User: What surface does the binder cover on this target, a DUF6894 domain-containing protein from Caulobacter?

Target sequence: MRTYHFDILSDGAAATEVAEAADDGAAVRQALLLLSEIVRDRALSNGRAITVELAVRDSEGRALWTGSASGR

Starting binder, a 75-residue minibinder: DEDGKPVLPLDVHATIIVYARDPESPLSLEERIEAAKKEAVEGTELFKELLKGIEKELNIEIRLNMVTRIVVVQN

Structure prediction before any mutation:
Amino acid sequence: MRTYHFDILSDGAAATEVAEAADDGAAVRQALLLLSEIVRDRALSNGRAITVELAVRDSEGRALWTGSASGR
Amino acid sequence: DEDGKPVLPLDVHATIIVYARDPESPLSLEERIEAAKKEAVEGTELFKELLKGIEKELNIEIRLNMVTRIVVVQN
């Protein structure tokens, strides 16, 4: 298991989640799940626009993946 | 479904960047780029499946416009 950092920027609010995953690919799949959950939460927000940015970093701070989603 | 009322589609724009990196990899640069391309394809397919699940769960339409890029990182 390795430690990954998930940097999340949603509606101007920044957060970092720390989690373990088996490897880089597993961390990326976890990020895609997170992104989809944010899309779901915003779809339930009665038509409000969504904007989210997400980055996966390894324990050395090196970016492996970034993703962003916006919806209206 | 009891809702019955038409719901406007949710337009989702997504941009995904996969980094072709790993300075300790035994793979050549070309092989690292191909691995990143494969990861990008698999990730795109997974994300589309997850959004389809959301469409069914919430009884909405999601129109996805997705851009995926590979960034090569050396050193």

Expert: It covers a strand edge and the helix beside it. The binder's first strand pairs with the target strand running from Leu64 to Arg72, while its first helix lies against the target's Leu32, Leu33, Leu35, Val39 and Leu44, a hydrophobic face flanked by Arg29 and Arg40. All structures and outcomes here are computed predictions, and none comes from an experiment.

User: Compare the L46Y variant with the starting design: which binds more tightly?

Expert: The L46Y variant is predicted to, and it becomes the working design. Leu46, on the binder's helix, rests against the target's Arg29 and Leu32, and tyrosine keeps both partners. Its broad ring may cover the leucine and the arginine's long stem more fully. That is an inference, since no new partner appears, and elsewhere the binder's Leu10 loses touch with the target's Arg72.

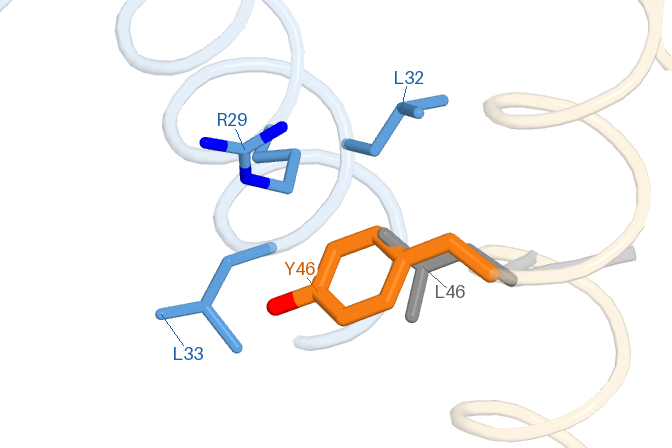
L46Y beside the target's Arg29, Leu32 and Leu33, with the old side chain gray, the new one orange and target residues blue. In every panel, a dashed line is a polar contact in that particular model; a bond that most other predictions lack is treated as absent in the text.

User: True or false: V18S would boost the binder's affinity.

Expert: False; predicted affinity goes down, so valine stays. On the binder's strand, Val18 only grazes the target's Leu64 and Trp65, and serine keeps just the brush with Leu64. Such light contacts explain little. Valine favors strand structure and suits nonpolar surroundings, so a small polar serine may support the strand less well.

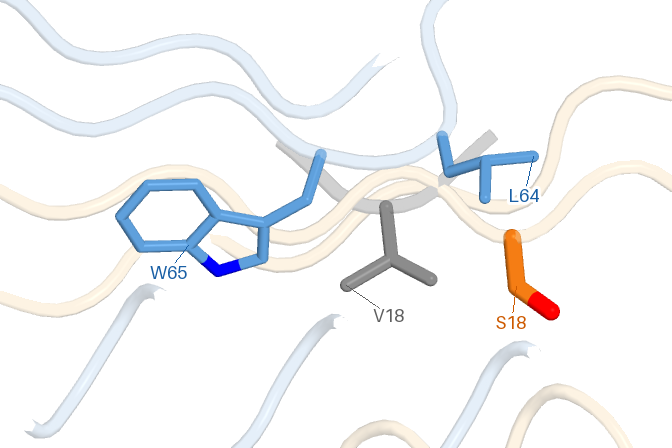
V18S with the target's Leu64 and Trp65.

User: Does E57A weaken or strengthen the grip on the target?

Expert: Neither; the modelled grip is essentially unchanged, and the substitution is not kept. Glu57, on the binder's helix, forms a salt bridge with the target's Arg40, whereas alanine makes no lasting contact. The bridge appears dispensable, perhaps because charges near water gain little by pairing with each other.

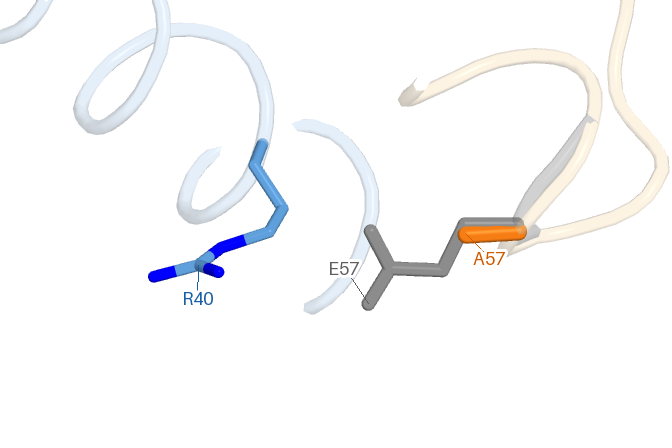
E57A with the target's Arg40.

User: Which binds more tightly, the P23E variant or the working design?

Expert: Neither; they look equivalent in the predictions, so Pro23 stays. This binder loop residue sits just within reach of the target's Arg62, and glutamate turns that faint contact into a salt bridge. The charges match, but ordering two flexible side chains may cost as much as their pairing returns.

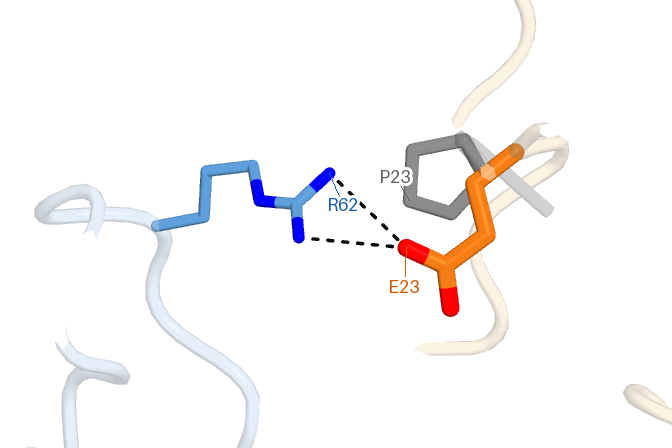
P23E with the target's Arg62.

User: True or false: I16L would raise affinity.

Expert: False; computed affinity falls, and isoleucine stays. Ile16, on the binder's strand, lies against the target's Trp65. Leucine keeps that contact and also reaches the target's Leu32, so the contacts alone do not explain the loss. Isoleucine branches close to the backbone, which suits a strand, and its shape may fit this spot better.

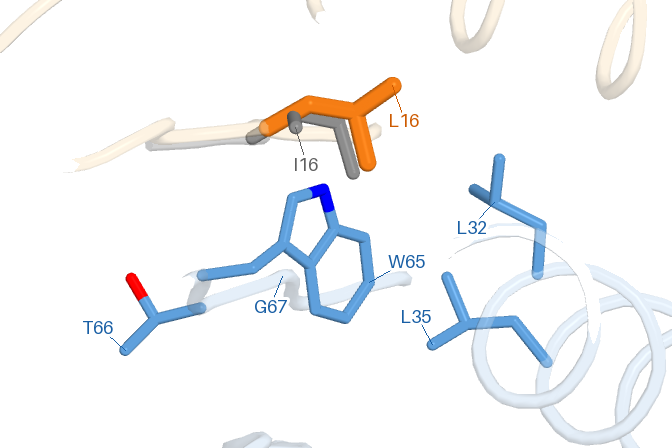
I16L with the target's Leu32, Leu35, Trp65, Thr66 and Gly67.

User: Does E57R loosen or tighten the hold?

Expert: Neither; the hold is expected to stay about the same, and Glu57 remains. Arginine gives up the salt bridge to the target's Arg40 and finds no stable partner. With negative, neutral and positive side chains faring alike, charge at this binder position seems to matter little.

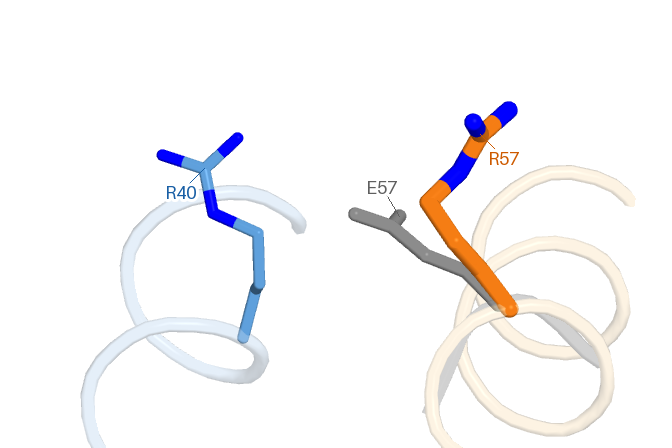
E57R with the target's Arg40.

User: Set the P9D variant against the working design: which is the tighter binder?

Expert: The P9D variant, by a large predicted margin, and it becomes the working design with Tyr46 retained. Pro9, early in the binder's strand, hardly meets the target's Arg72, whereas Asp9 forms a backbone hydrogen bond with it. Proline lacks the amide hydrogen that strand pairing uses, so replacing it plausibly lets the pairing extend to this position.

The pose also shifts, with the strand pairing moving along by two residues. The binder's His13 leaves the target's Ser70 for Ser68, and Thr15 leaves Ser68 for Thr66. The binder's Leu8 now lies on the target's Gly71 and Arg72, and Leu10 on Val39, while Ile16 loses the target's Trp65. The gain may belong to this whole rearrangement.

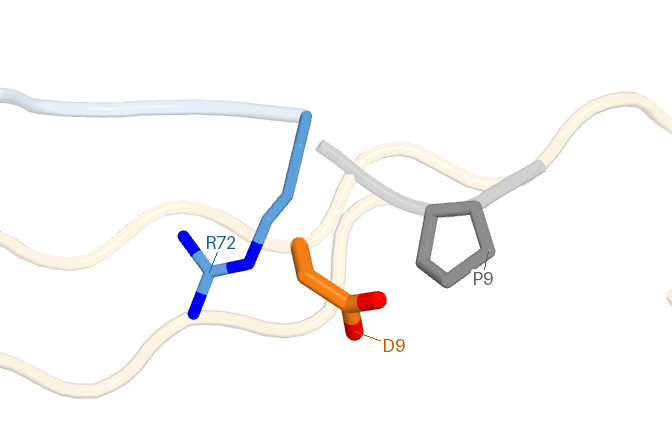
P9D with the target's Arg72, the old binder laid onto the new pose.

User: True or false: E42D would improve affinity.

Expert: False; predicted affinity stays level, so Glu42 is retained. From the binder's helix it forms a salt bridge with the target's Arg29. Aspartate carries the same charge on a shorter arm and only skims the arginine. This bridge, too, appears to contribute little.

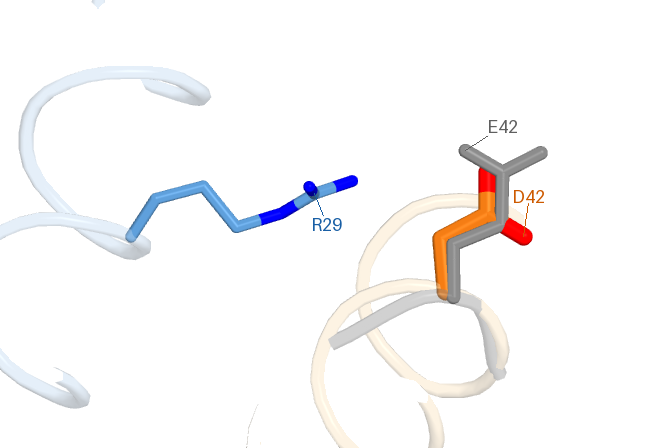
E42D with the target's Arg29.

User: Does T15E weaken or strengthen binding?

Expert: Neither; modelled binding is much the same, and Thr15 stays. This binder strand residue makes a backbone hydrogen bond with the target's Thr66, and glutamate preserves it. A bond between backbones can survive quite different side chains, which probably explains the tolerance.

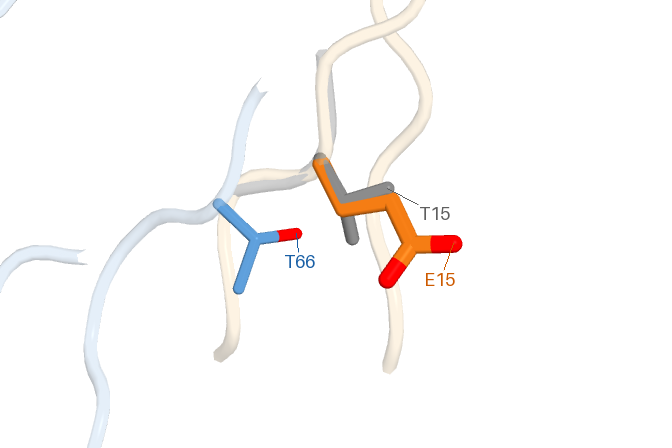
T15E with the target's Thr66.

User: Between the L8Y variant and the working design, which binds more tightly?

Expert: Neither is predicted to have the edge, so Leu8 stays. At the start of the binder's strand, it nestles against the target's Ile50, Gly71 and Arg72. Tyrosine keeps the last two but trades Ile50 for Val39 and Ala43. One hydrophobic contact area seems to substitute for another.

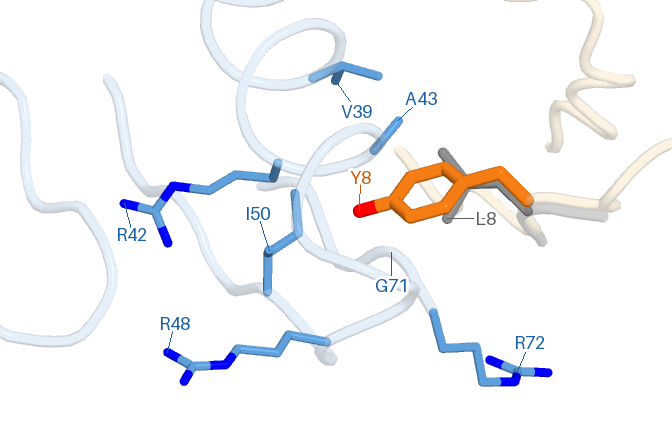
L8Y with the target's Val39, Arg42, Ala43, Arg48, Ile50, Gly71 and Arg72.

User: True or false: D9Q would increase affinity.

Expert: False; computed affinity holds steady, and Asp9 remains. Glutamine makes the same backbone hydrogen bond with the target's Arg72 without a negative charge. This suggests that the earlier gain at this binder position comes from removing proline and freeing the backbone, with little owed to attraction between aspartate and arginine.

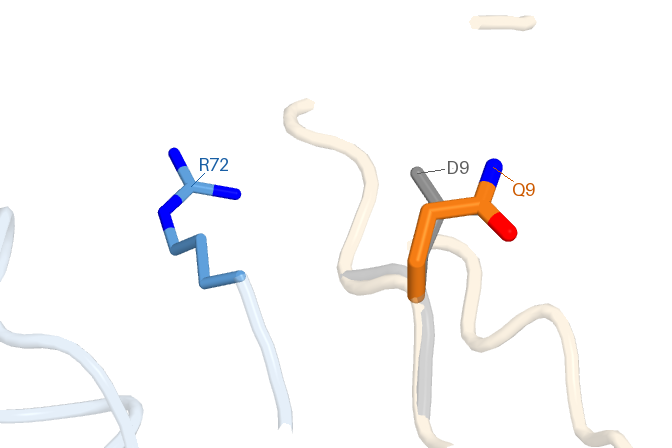
D9Q with the target's Arg72.

User: What does L58M do to the grip, weaken it or strengthen it?

Expert: Neither, according to the predictions, so leucine stays. Leu58, on the binder's helix, rests on the target's Leu44. The longer, more flexible methionine also reaches the target's Arg40 and Ala43, but these extra contacts may be too peripheral to help.

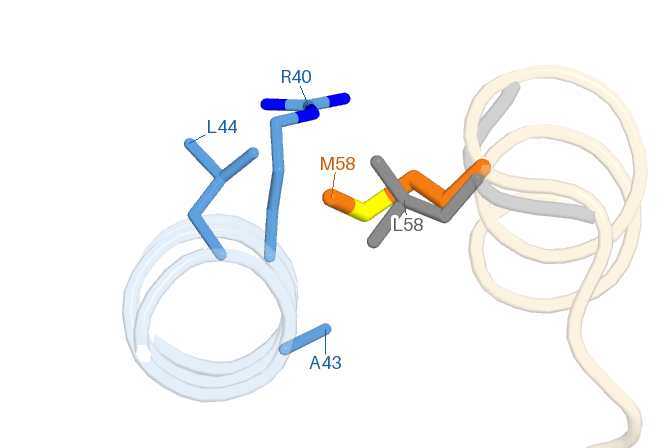
L58M with the target's Arg40, Ala43 and Leu44.

User: Compare the Y19P variant with the working design: which holds the target better?

Expert: They look equivalent as modelled, and Tyr19 is kept. In the shifted pose, this binder strand residue leans on the target's Arg62 and hydrogen bonds to the backbone of Ala63. Proline loses both, and the binder's Glu39 also stops packing against the target's Val28. Position 19 now lies beyond the paired stretch, which may be why proline is tolerated here.

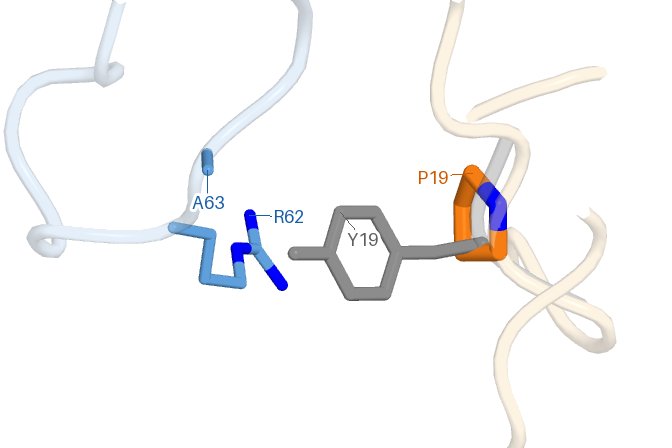
Y19P with the target's Arg62 and Ala63.

User: True or false: Y19Q would boost affinity.

Expert: False; expected affinity stays level, and tyrosine remains. Glutamine only brushes the target's Arg62 and Ala63, without the ring's packing or the hydrogen bond. Together with the proline variant, this suggests that the binder's Tyr19 carries little of the interface in this pose.

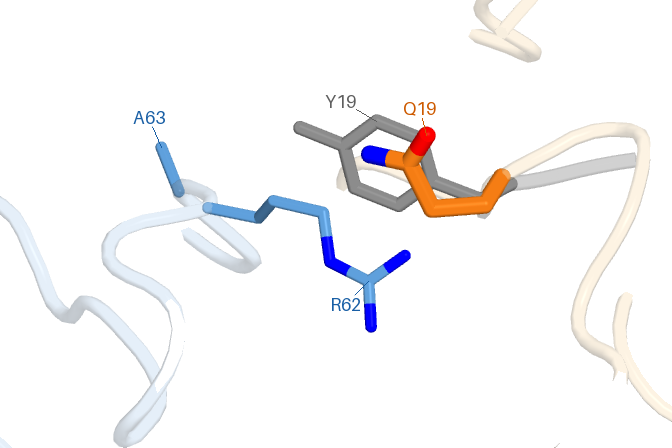
Y19Q with the target's Arg62 and Ala63.

User: Is the grip weaker or stronger with L58Q?

Expert: Neither; the predicted grip is about the same, so Leu58 stays. Glutamine keeps the contact with the target's Leu44 and adds Ala43, while the binder's Ile54 gains the target's Val39. Tolerance of a polar amide suggests a partly exposed site, where the side chain's stem can pack while its tip stays in water.

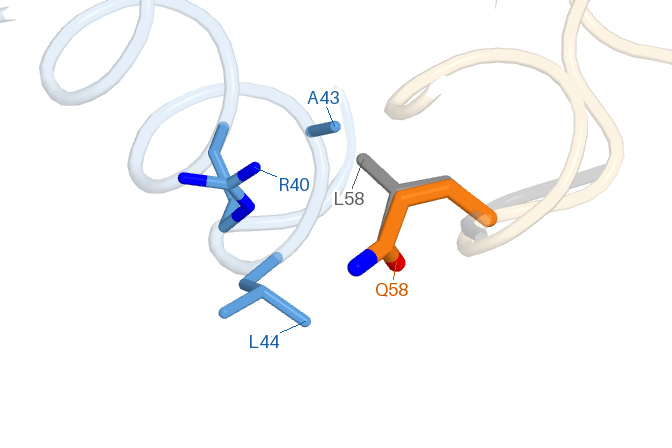
L58Q with the target's Arg40, Ala43 and Leu44.

User: Which is tighter, the E24D variant or the working design?

Expert: Neither; the predictions put them level, and Glu24 stays. This binder loop residue sits near the target's Glu60, a pairing of like charges. Aspartate is shorter but still negative and still close by, so the variant leaves open whether removing the charge would help.

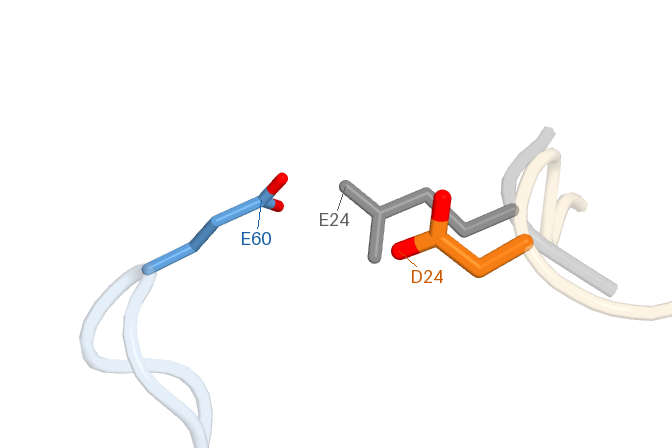
E24D with the target's Glu60.

User: True or false: I17Y would raise the binder's affinity.

Expert: False; modelled affinity is essentially unchanged, so Ile17 stays. On the binder's strand, it packs against the target's Ala63 and Leu64 and forms a backbone hydrogen bond with Leu64. Tyrosine keeps all this, reaches the target's Trp65 and Thr66, and hydrogen bonds to Thr66. The contacts do not explain why these additions bring no gain.

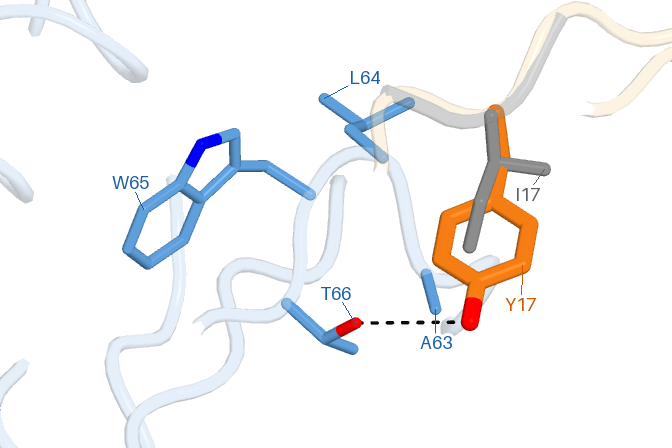
I17Y with the target's Ala63, Leu64, Trp65 and Thr66.

User: Which design comes out best overall?

Expert: The one carrying L46Y and P9D. It is predicted to bind far better than the starting design, and its modelled interface is confident.

Final sequence: DEDGKPVLDLDVHATIIVYARDPESPLSLEERIEAAKKEAVEGTEYFKELLKGIEKELNIEIRLNMVTRIVVVQN

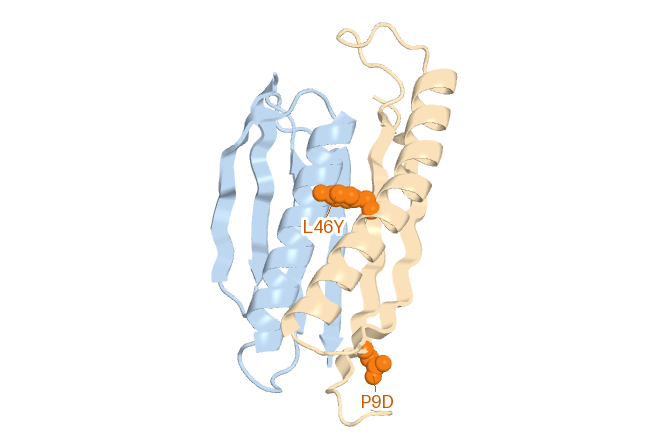
The whole final complex, with the target pale blue, the binder pale orange and the side chains that differ from the start as orange spheres.

User: What does this target want from a binder?

Expert: The predictions favor a strand that pairs along the target's edge from Leu64 to Arg72, using the backbones of binder positions 9, 11, 13, 15 and 17. Position 9 is best kept free of proline, with aspartate and glutamine serving equally. Positions 15 and 17 also accept different side chains while the pairing holds. Nonpolar residues accompany it, with Leu8 on the target's Ile50, Leu10 on Val39 and Ala14 on Trp65.

They also favor a hydrophobic helix face against the target's helix. Tyrosine is preferred to leucine at binder position 46, over the target's Arg29 and Leu32. The binder's Phe47, Leu50 and Ile54 cover the stretch from Leu32 to Arg40, though no variant tests them.

The predictions disfavor leucine for the binder's Ile16 and serine for its Val18, hinting at a preference for strand-friendly branched residues, although both results come from the earlier pose. Salt bridges from binder positions 23, 42 and 57 make little predicted difference, as do extra contacts at 17 and 58. What the predictions reward most is a backbone free to pair with the target's strand, alongside an aromatic ring against its helix.